Interviewer: The target is a fibronectin type-III domain-containing protein from the Bacteroidota/Chlorobiota group: MKSMPVTNVSVTRGDENGEINITWDSLRHAELYVIQYGTGSRGDQKEDVSWKVADIINESNYTIKGLKKSKTYLFRVAAVTAKKQGPWSKTVKKSIDNN

The starting nanobody, numbered sequentially along its chain, is: QVQLQESGGGLVQAGGSLRLSCAASGGTFSSNFLAWFRQAPGKAREFAAGISLNYGRTDYEDSVKGRFTISRDNAKNTMYLQMNSLKPEDTAVYYCAAVGYDEALVDDPDGLKRYWGKGTQVTVSS

Backbone model:
């Protein structure tokens, strides 16, 4: 059984300032999901991103809190199966435009 | 290296309660998620309950929701699972698990680490 990347990662504005909602399509056999976010020196260069783990959860949605206004963040998700973490999703970009 | 030790399992009558403990020591992670998994005889291991170290979010498998409560005591570095209204189908080996990344390996697919305790048997009689 091949590990598949998480697809349809969508990032939208959350309920409070500095919050974003992230959702994705669940994968069969995923036990958990790892959500990462970060910033790059140029905002879209993968090699320069300082990734942080937002959370590890068993659902296909999450709210990330405490993001700084006027910054652009990159987001990605990976499924974790019984044996290992699968590949990262495509990176999604979201600017935190509200003060 | 993270080390996990479960305790509190045993034999209980249906409708009864047990409290499992998982003491964690060692290791460094950039972020940790602590969880209880269980494995009934002849079945695959399944997630039962988890608690995020970020924000303290808790998650439960539907079959235990409302009956099981996960918590932690930061001072004791210990996670608990309070199991109420136990049913024979809750009979399983319960494993404590810690999931996280070594901070230096956050970008590496092999940087995710999952550590398991030895498990504690819970048996619920009719």
């Amino acid at each position: 059984m091949k590990s598949m990347p998480v697809t349809n990662v969508s990032v939208t504005r959350g309920d409070e300032n500095g919050e974003i909602n992230i959702t994705w399509d669940s994968l069969r056999h995923a036990e958990l999901y790892v959500i990462q976010y970060g910033t790059g020196s140029r905002g879209d260069q993968k090699e320069d991103v300082s990734w942080k783990v937002a959370d590890i959860i068993n659902e296909s949605n999450y709210t990330i809190k405490g993001l700084k206004k006027s910054k652009t963040y990159l987001f990605r998700v990976a499924a974790v199966t019984a044996k290992k973490q699968g590949p990262w999703s495509k990176t999604v970009k979201k600017s935190i435009d509200n003060n | 290296q993270v080390q996990l030790q479960e305790s509190g399992g045993g034999l209980v009558q249906a409708g009864g309660s047990l409290r499992l403990s998982c003491a964690a020591s060692g290791g460094t992670f950039s972020s940790n998620f602590l969880a209880w998994f269980r494995q009934a005889p002849g079945k695959a291991r399944e997630f039962a309950a988890g608690i995020s170290l970020n924000y303290g979010r808790t998650d439960y498998e539907d079959s235990v929701k409302g009956r099981f409560t996960i918590s932690r005591d930061n001072a004791k570095n210990t996670m608990y699972l309070q199991m109420n209204s136990l049913k024979p189908e809750d009979t399983a080996v319960y494993y404590c698990a810690a999931v996280g990344y070594d901070e230096a390996l956050v970008d590496d697919p092999d940087g995710l680490k999952r550590y398991w305790g030895k498990g504690t048997q819970v048996t619920v009689s009719s």

Designer: All structures and effects here come from a prediction model, with no binding measurements behind them.

Interviewer: Should Y101→S, in the binder's CDR3, be considered a gain-of-binding mutation?

Designer: No, it is predicted to lose a great deal of binding. The tyrosine rests against target V34 and V53 and hydrogen-bonds to Q85. Serine is probably too short for either job, and the variant has no reliably modelled position on the target.

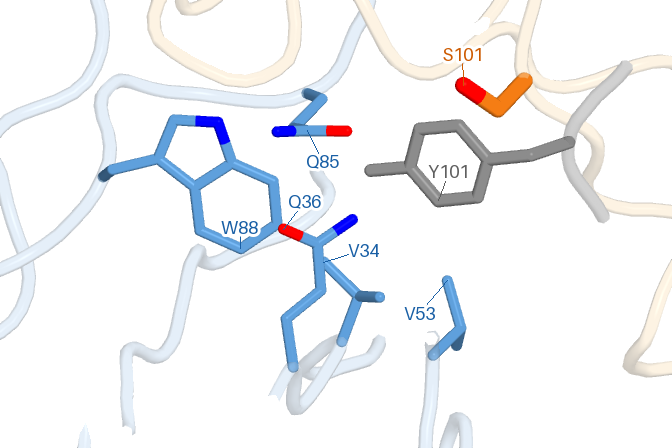
Binder Y101→S, with the old side chain gray, the new one orange, and target V34, V53 and Q85 blue. The close-ups each come from a single predicted structure, whose polar contacts are dashed; the description keeps to bonds found in a majority of the models.

Interviewer: If S52→I goes into CDR2, is the complex more or less stable?

Designer: Less stable, by prediction. Serine hydrogen-bonds to target D55, which an isoleucine side chain cannot do. That may be the cost, though the variant's placement is uncertain.

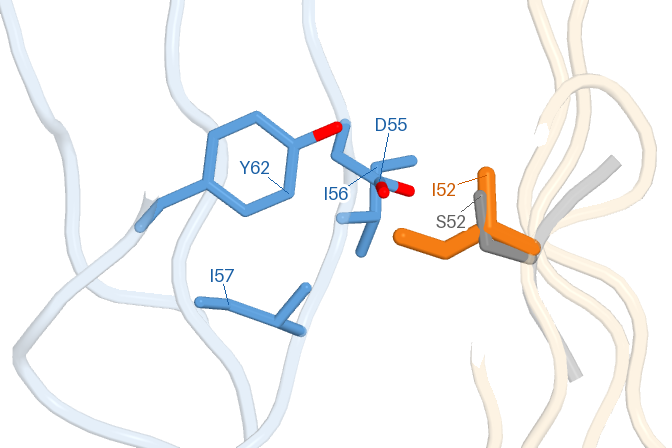
Binder S52→I, overlaid on the earlier pose, near target D55, I56 and Y62.

Interviewer: Give me a call on D59→N in CDR2: keep, cut, or indifferent?

Designer: Keep; predicted binding improves. The aspartate sits close to another negative charge, target E59. Asparagine retains the contact with target N58 and hydrogen-bonds to E59, so relief of repulsion is a likely explanation. Binder R57 also gains a hydrogen bond to target N61, and target L32 now meets binder V99 instead of F47. N59 joins the working design.

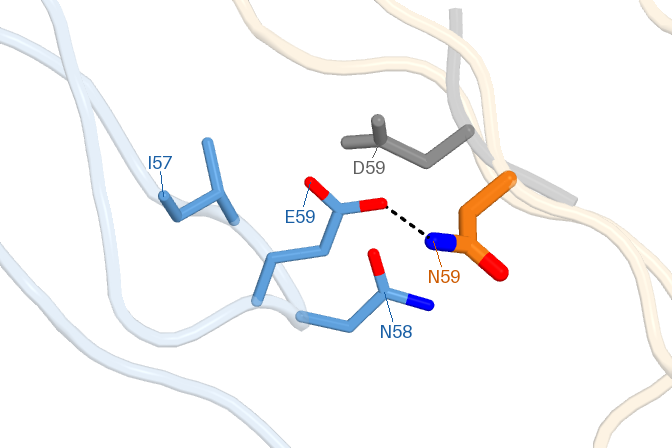
Binder D59→N beside target I57, N58 and E59.

Interviewer: Is S52→N an upgrade on that?

Designer: No, a predicted downgrade. Asparagine still hydrogen-bonds to target D55, but its extra bulk may shift the loop. Binder N54 loses its bond to the target's A54 backbone, and binder F33 and Y55 lose touch with target I57 and K65, respectively. A new bond from binder V106's backbone to target R76 apparently doesn't compensate.

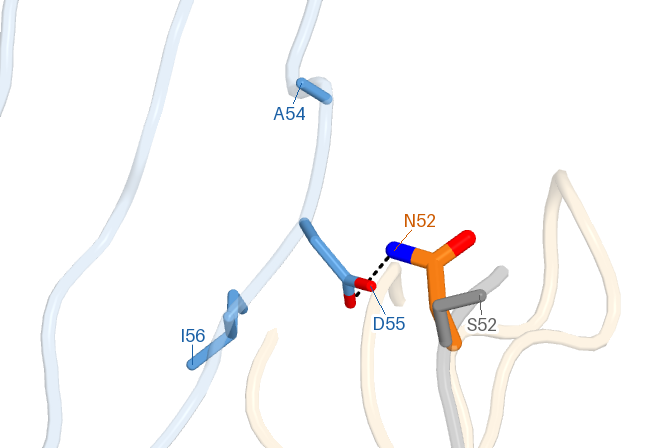
Binder S52→N, with the old binder overlaid on the new pose, near target A54, D55 and I56.

Interviewer: Does V106→N in CDR3 gain binding?

Designer: No, it is expected to lose binding. Valine's backbone hydrogen-bonds to target Q36, whereas asparagine only grazes Q36, W51, R76 and W88. Since the lost bond belongs to the backbone, valine may help by holding the loop in shape.

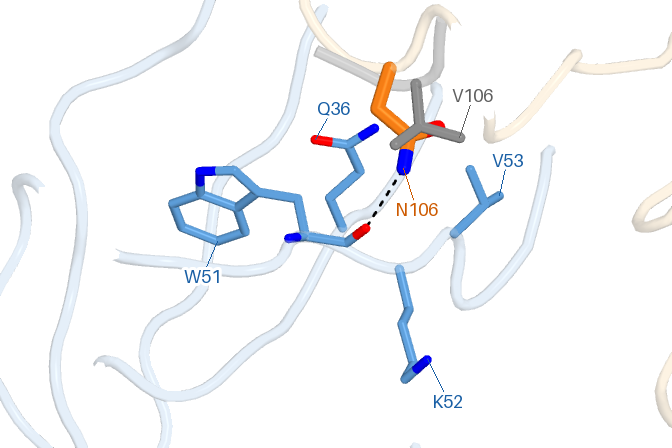
Binder V106→N near target Q36, W51 and V53.

Interviewer: Would R114→G in CDR3 make the complex more or less stable?

Designer: Less stable in the model, with no dependable binding arrangement. Arginine forms a salt bridge with target E31 and hydrogen-bonds to the backbone of T81 and A82. Glycine offers no side chain to replace those contacts and may also loosen the loop.

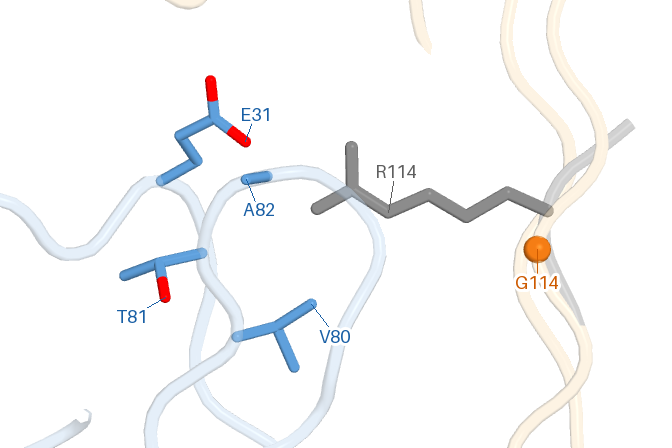
Binder R114→G near target E31, T81 and A82.

Interviewer: Keep, cut, or indifferent on S52→R?

Designer: Cut; predicted binding worsens. A positive charge might seem suited to target D55, serine's partner, but the model cannot place this variant with confidence. Isoleucine, asparagine and arginine all trail serine, suggesting that small size matters here.

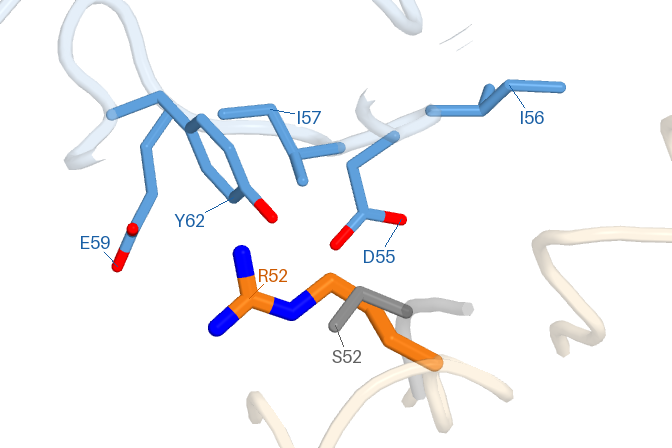
Binder S52→R near target D55, E59 and Y62.

Interviewer: Is Y101→M an upgrade?

Designer: No, it is modelled as a downgrade. Methionine still touches target V53 but gives up V34 and the hydrogen bond to Q85. Bonds from binder R57 to the target's N61 backbone and from binder V106 to target Q36 also go. Hydrophobicity alone seems insufficient.

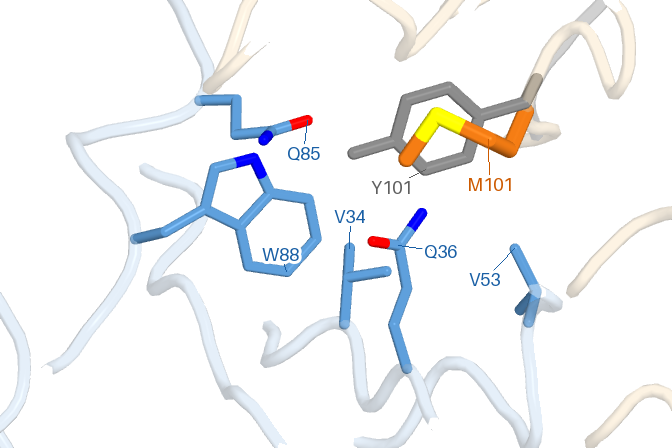
Binder Y101→M near target V34, V53 and Q85.

Interviewer: Does D107→F in CDR3 count as a gain of binding?

Designer: No, a predicted loss. A salt bridge with target R76 is traded for contact with W51, while binder R57 loses its hydrogen bonds to target N61. This round alone cannot separate the missing charge from the added bulk.

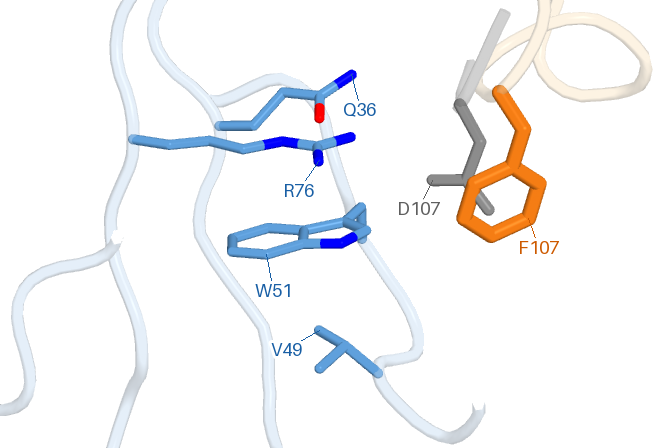
Binder D107→F near target W51 and R76.

Interviewer: With F33→Y in CDR1, is the complex more or less stable?

Designer: Far more stable, the prediction says, so Y33 enters the working design. The ring stays against target L32 and I56 but leaves I57. Elsewhere, binder S52 bonds to the target's I56 backbone, binder D107's backbone bonds to target W88, and binder P109 meets target Q85. Binder R57 and N59 each lose a hydrogen bond, to target N61 and E59 respectively. The interface may settle differently, but the new hydroxyl has no evident target partner, and the local contacts don't explain so large a gain.

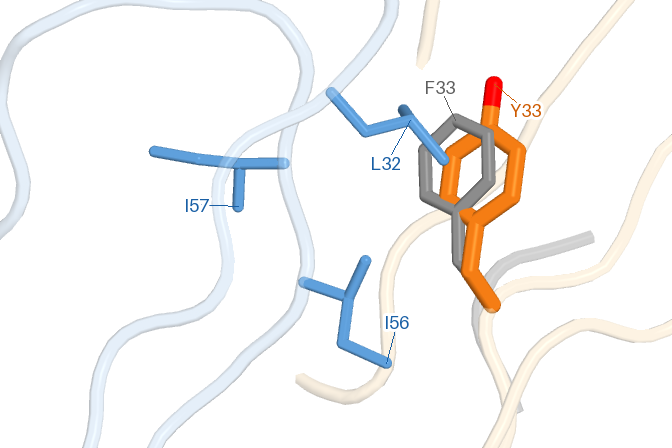
Binder F33→Y beside target L32, I56 and I57.

Interviewer: What's your call on L112→S in CDR3?

Designer: Cut; computed binding worsens sharply, and no trustworthy pose emerges. Leucine lies against target V80 and Q85, and a small polar serine probably cannot cover that patch.

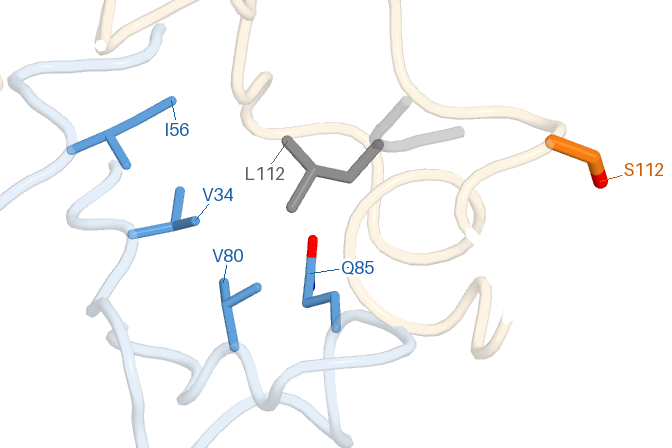
Binder L112→S, overlaid on the earlier pose, near target V80 and Q85.

Interviewer: Is D107→N an upgrade?

Designer: No, more of a sidegrade in the prediction. The salt bridge with target R76 becomes a hydrogen bond, and the backbone bond to target W88 disappears. The charge appears dispensable, though the working design retains D107.

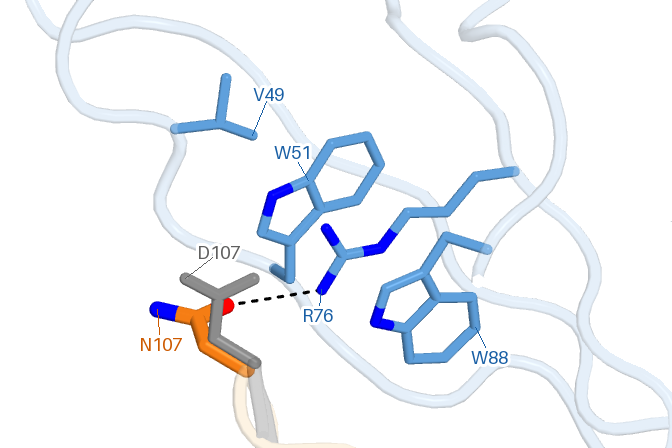
Binder D107→N near target R76 and W88.

Interviewer: Should Y55→I in CDR2 be considered a gain of binding?

Designer: No, it loses binding in the model. Tyrosine spans target Y62 and K65; isoleucine keeps Y62, misses K65 and adds a backbone bond to target D55. Despite some new packing elsewhere, binder S52 loses its bond to target I56, and binder L53 loses its hold on target D55. The ring may help position the whole loop.

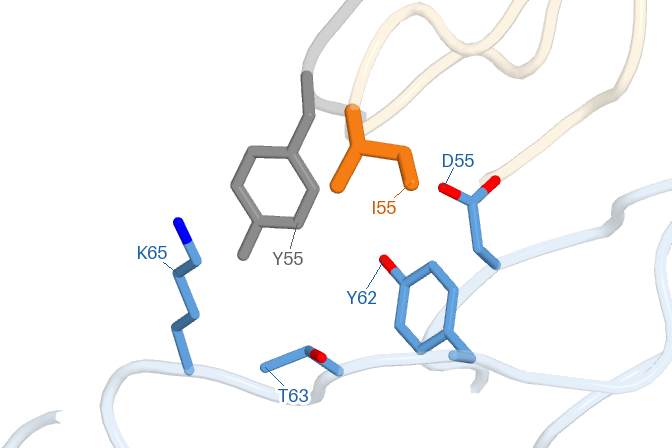
Binder Y55→I near target D55, Y62 and K65.

Interviewer: Would D107→S leave the complex more or less stable?

Designer: About equally stable, as modelled, so D107 stays. Serine gives up the salt bridge with target R76 but keeps the backbone bond to target W88. With two neutral polar residues tolerated, phenylalanine's problem looks more like bulk or hydrophobicity, although that comparison predates binder Y33.

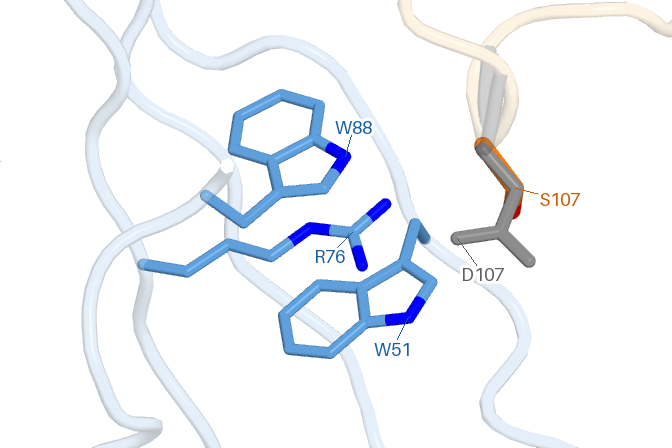
Binder D107→S near target W51, R76 and W88.

Interviewer: Keep, cut, or indifferent on N54→T in CDR2?

Designer: Cut; expected binding worsens. Threonine preserves the hydrogen bonds to target A54 and D55 and adds packing against D55, while binder Y55 gains a bond to the target's K65 backbone. Binder S52 loses its bond to target I56, but the contacts don't clearly account for the decline.

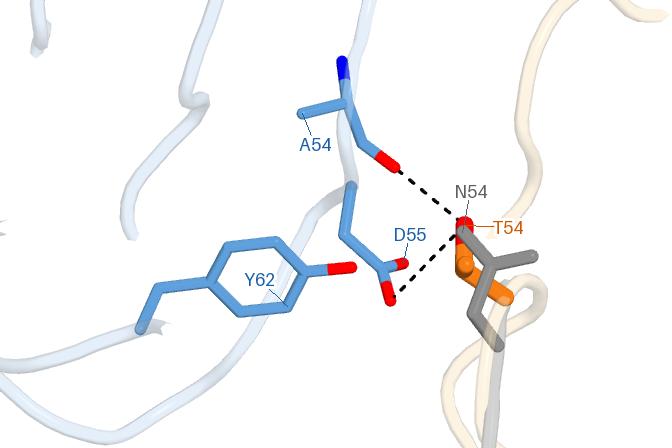
Binder N54→T near target A54, D55 and Y62.

Interviewer: Is Y101→D an upgrade?

Designer: No, a large predicted downgrade, with the binder's placement unresolved. In the working design, tyrosine touches target V34, V53, Q85 and W88 and hydrogen-bonds to Q85. Aspartate removes the ring and would bring a charge to a largely nonpolar surface, probably a poor match.

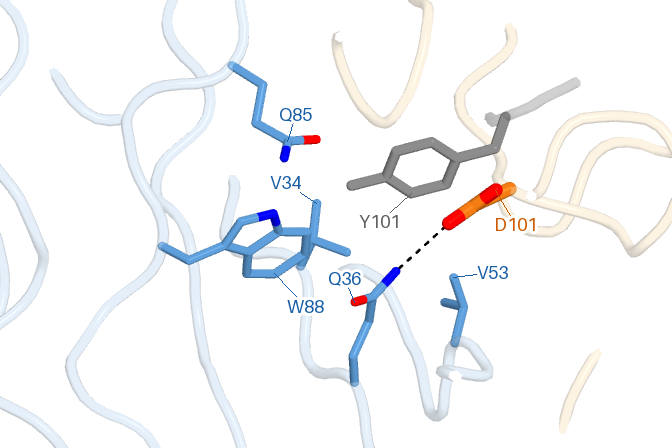
Binder Y101→D near target V34, V53, Q85 and W88.

Interviewer: Is R114→Y a gain-of-binding mutation?

Designer: Yes, it is predicted to gain binding, and it joins the working design. Tyrosine replaces the salt bridge to target E31 with a hydrogen bond and lies against V80 and K83. The binder's framework W116 also reaches target K83, although binder S52 loses its bond to target I56. Added packing with a retained polar contact plausibly outweighs the lost charge.

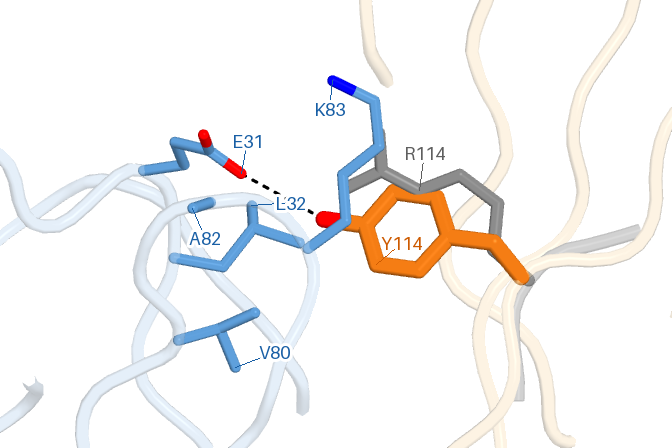
Binder R114→Y near target E31, V80 and K83.

Interviewer: Which design comes out best overall?

Designer: The one carrying F33→Y, D59→N and R114→Y, which has a confidently modelled interface and is predicted to be far better than the start. Its sequence is: QVQLQESGGGLVQAGGSLRLSCAASGGTFSSNYLAWFRQAPGKAREFAAGISLNYGRTNYEDSVKGRFTISRDNAKNTMYLQMNSLKPEDTAVYYCAAVGYDEALVDDPDGLKYYWGKGTQVTVSS

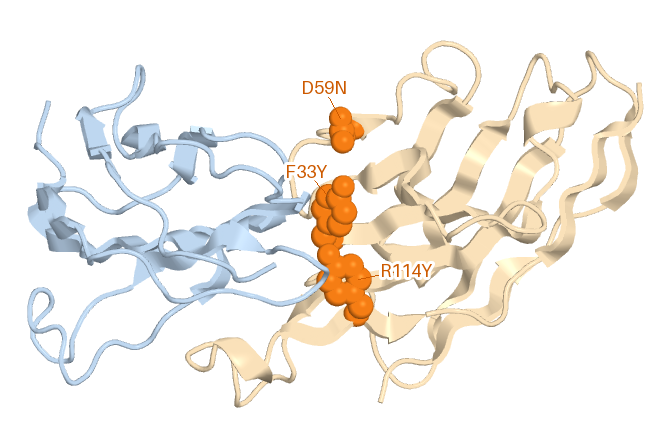
The final complex, with the target pale blue, the binder pale orange, and the side chains changed from the start as orange spheres.

Interviewer: What does this target want from a binder?

Designer: The predictions favor broad side chains over its nonpolar patches. In the binder's CDR3, that means Y101 on target V34 and V53, with a hydrogen bond to Q85; leucine at 112 on target V80 and Q85; and tyrosine at 114, linking target E31, V80 and K83. In CDR1, they strongly prefer tyrosine to phenylalanine at 33, over target L32 and I56.

In CDR2, they favor a small S52, asparagine at 54 bonding to target A54 and D55, tyrosine at 55 across target Y62 and K65, and a neutral asparagine at 59 near target E59. Binder position 106 does better with valine than asparagine, while 107 accepts aspartate, asparagine or serine. They argue against enlarging binder position 52, putting a negative charge at 59 or phenylalanine at 107, stripping the side chain from 114, and above all placing small polar residues at 101 or 112.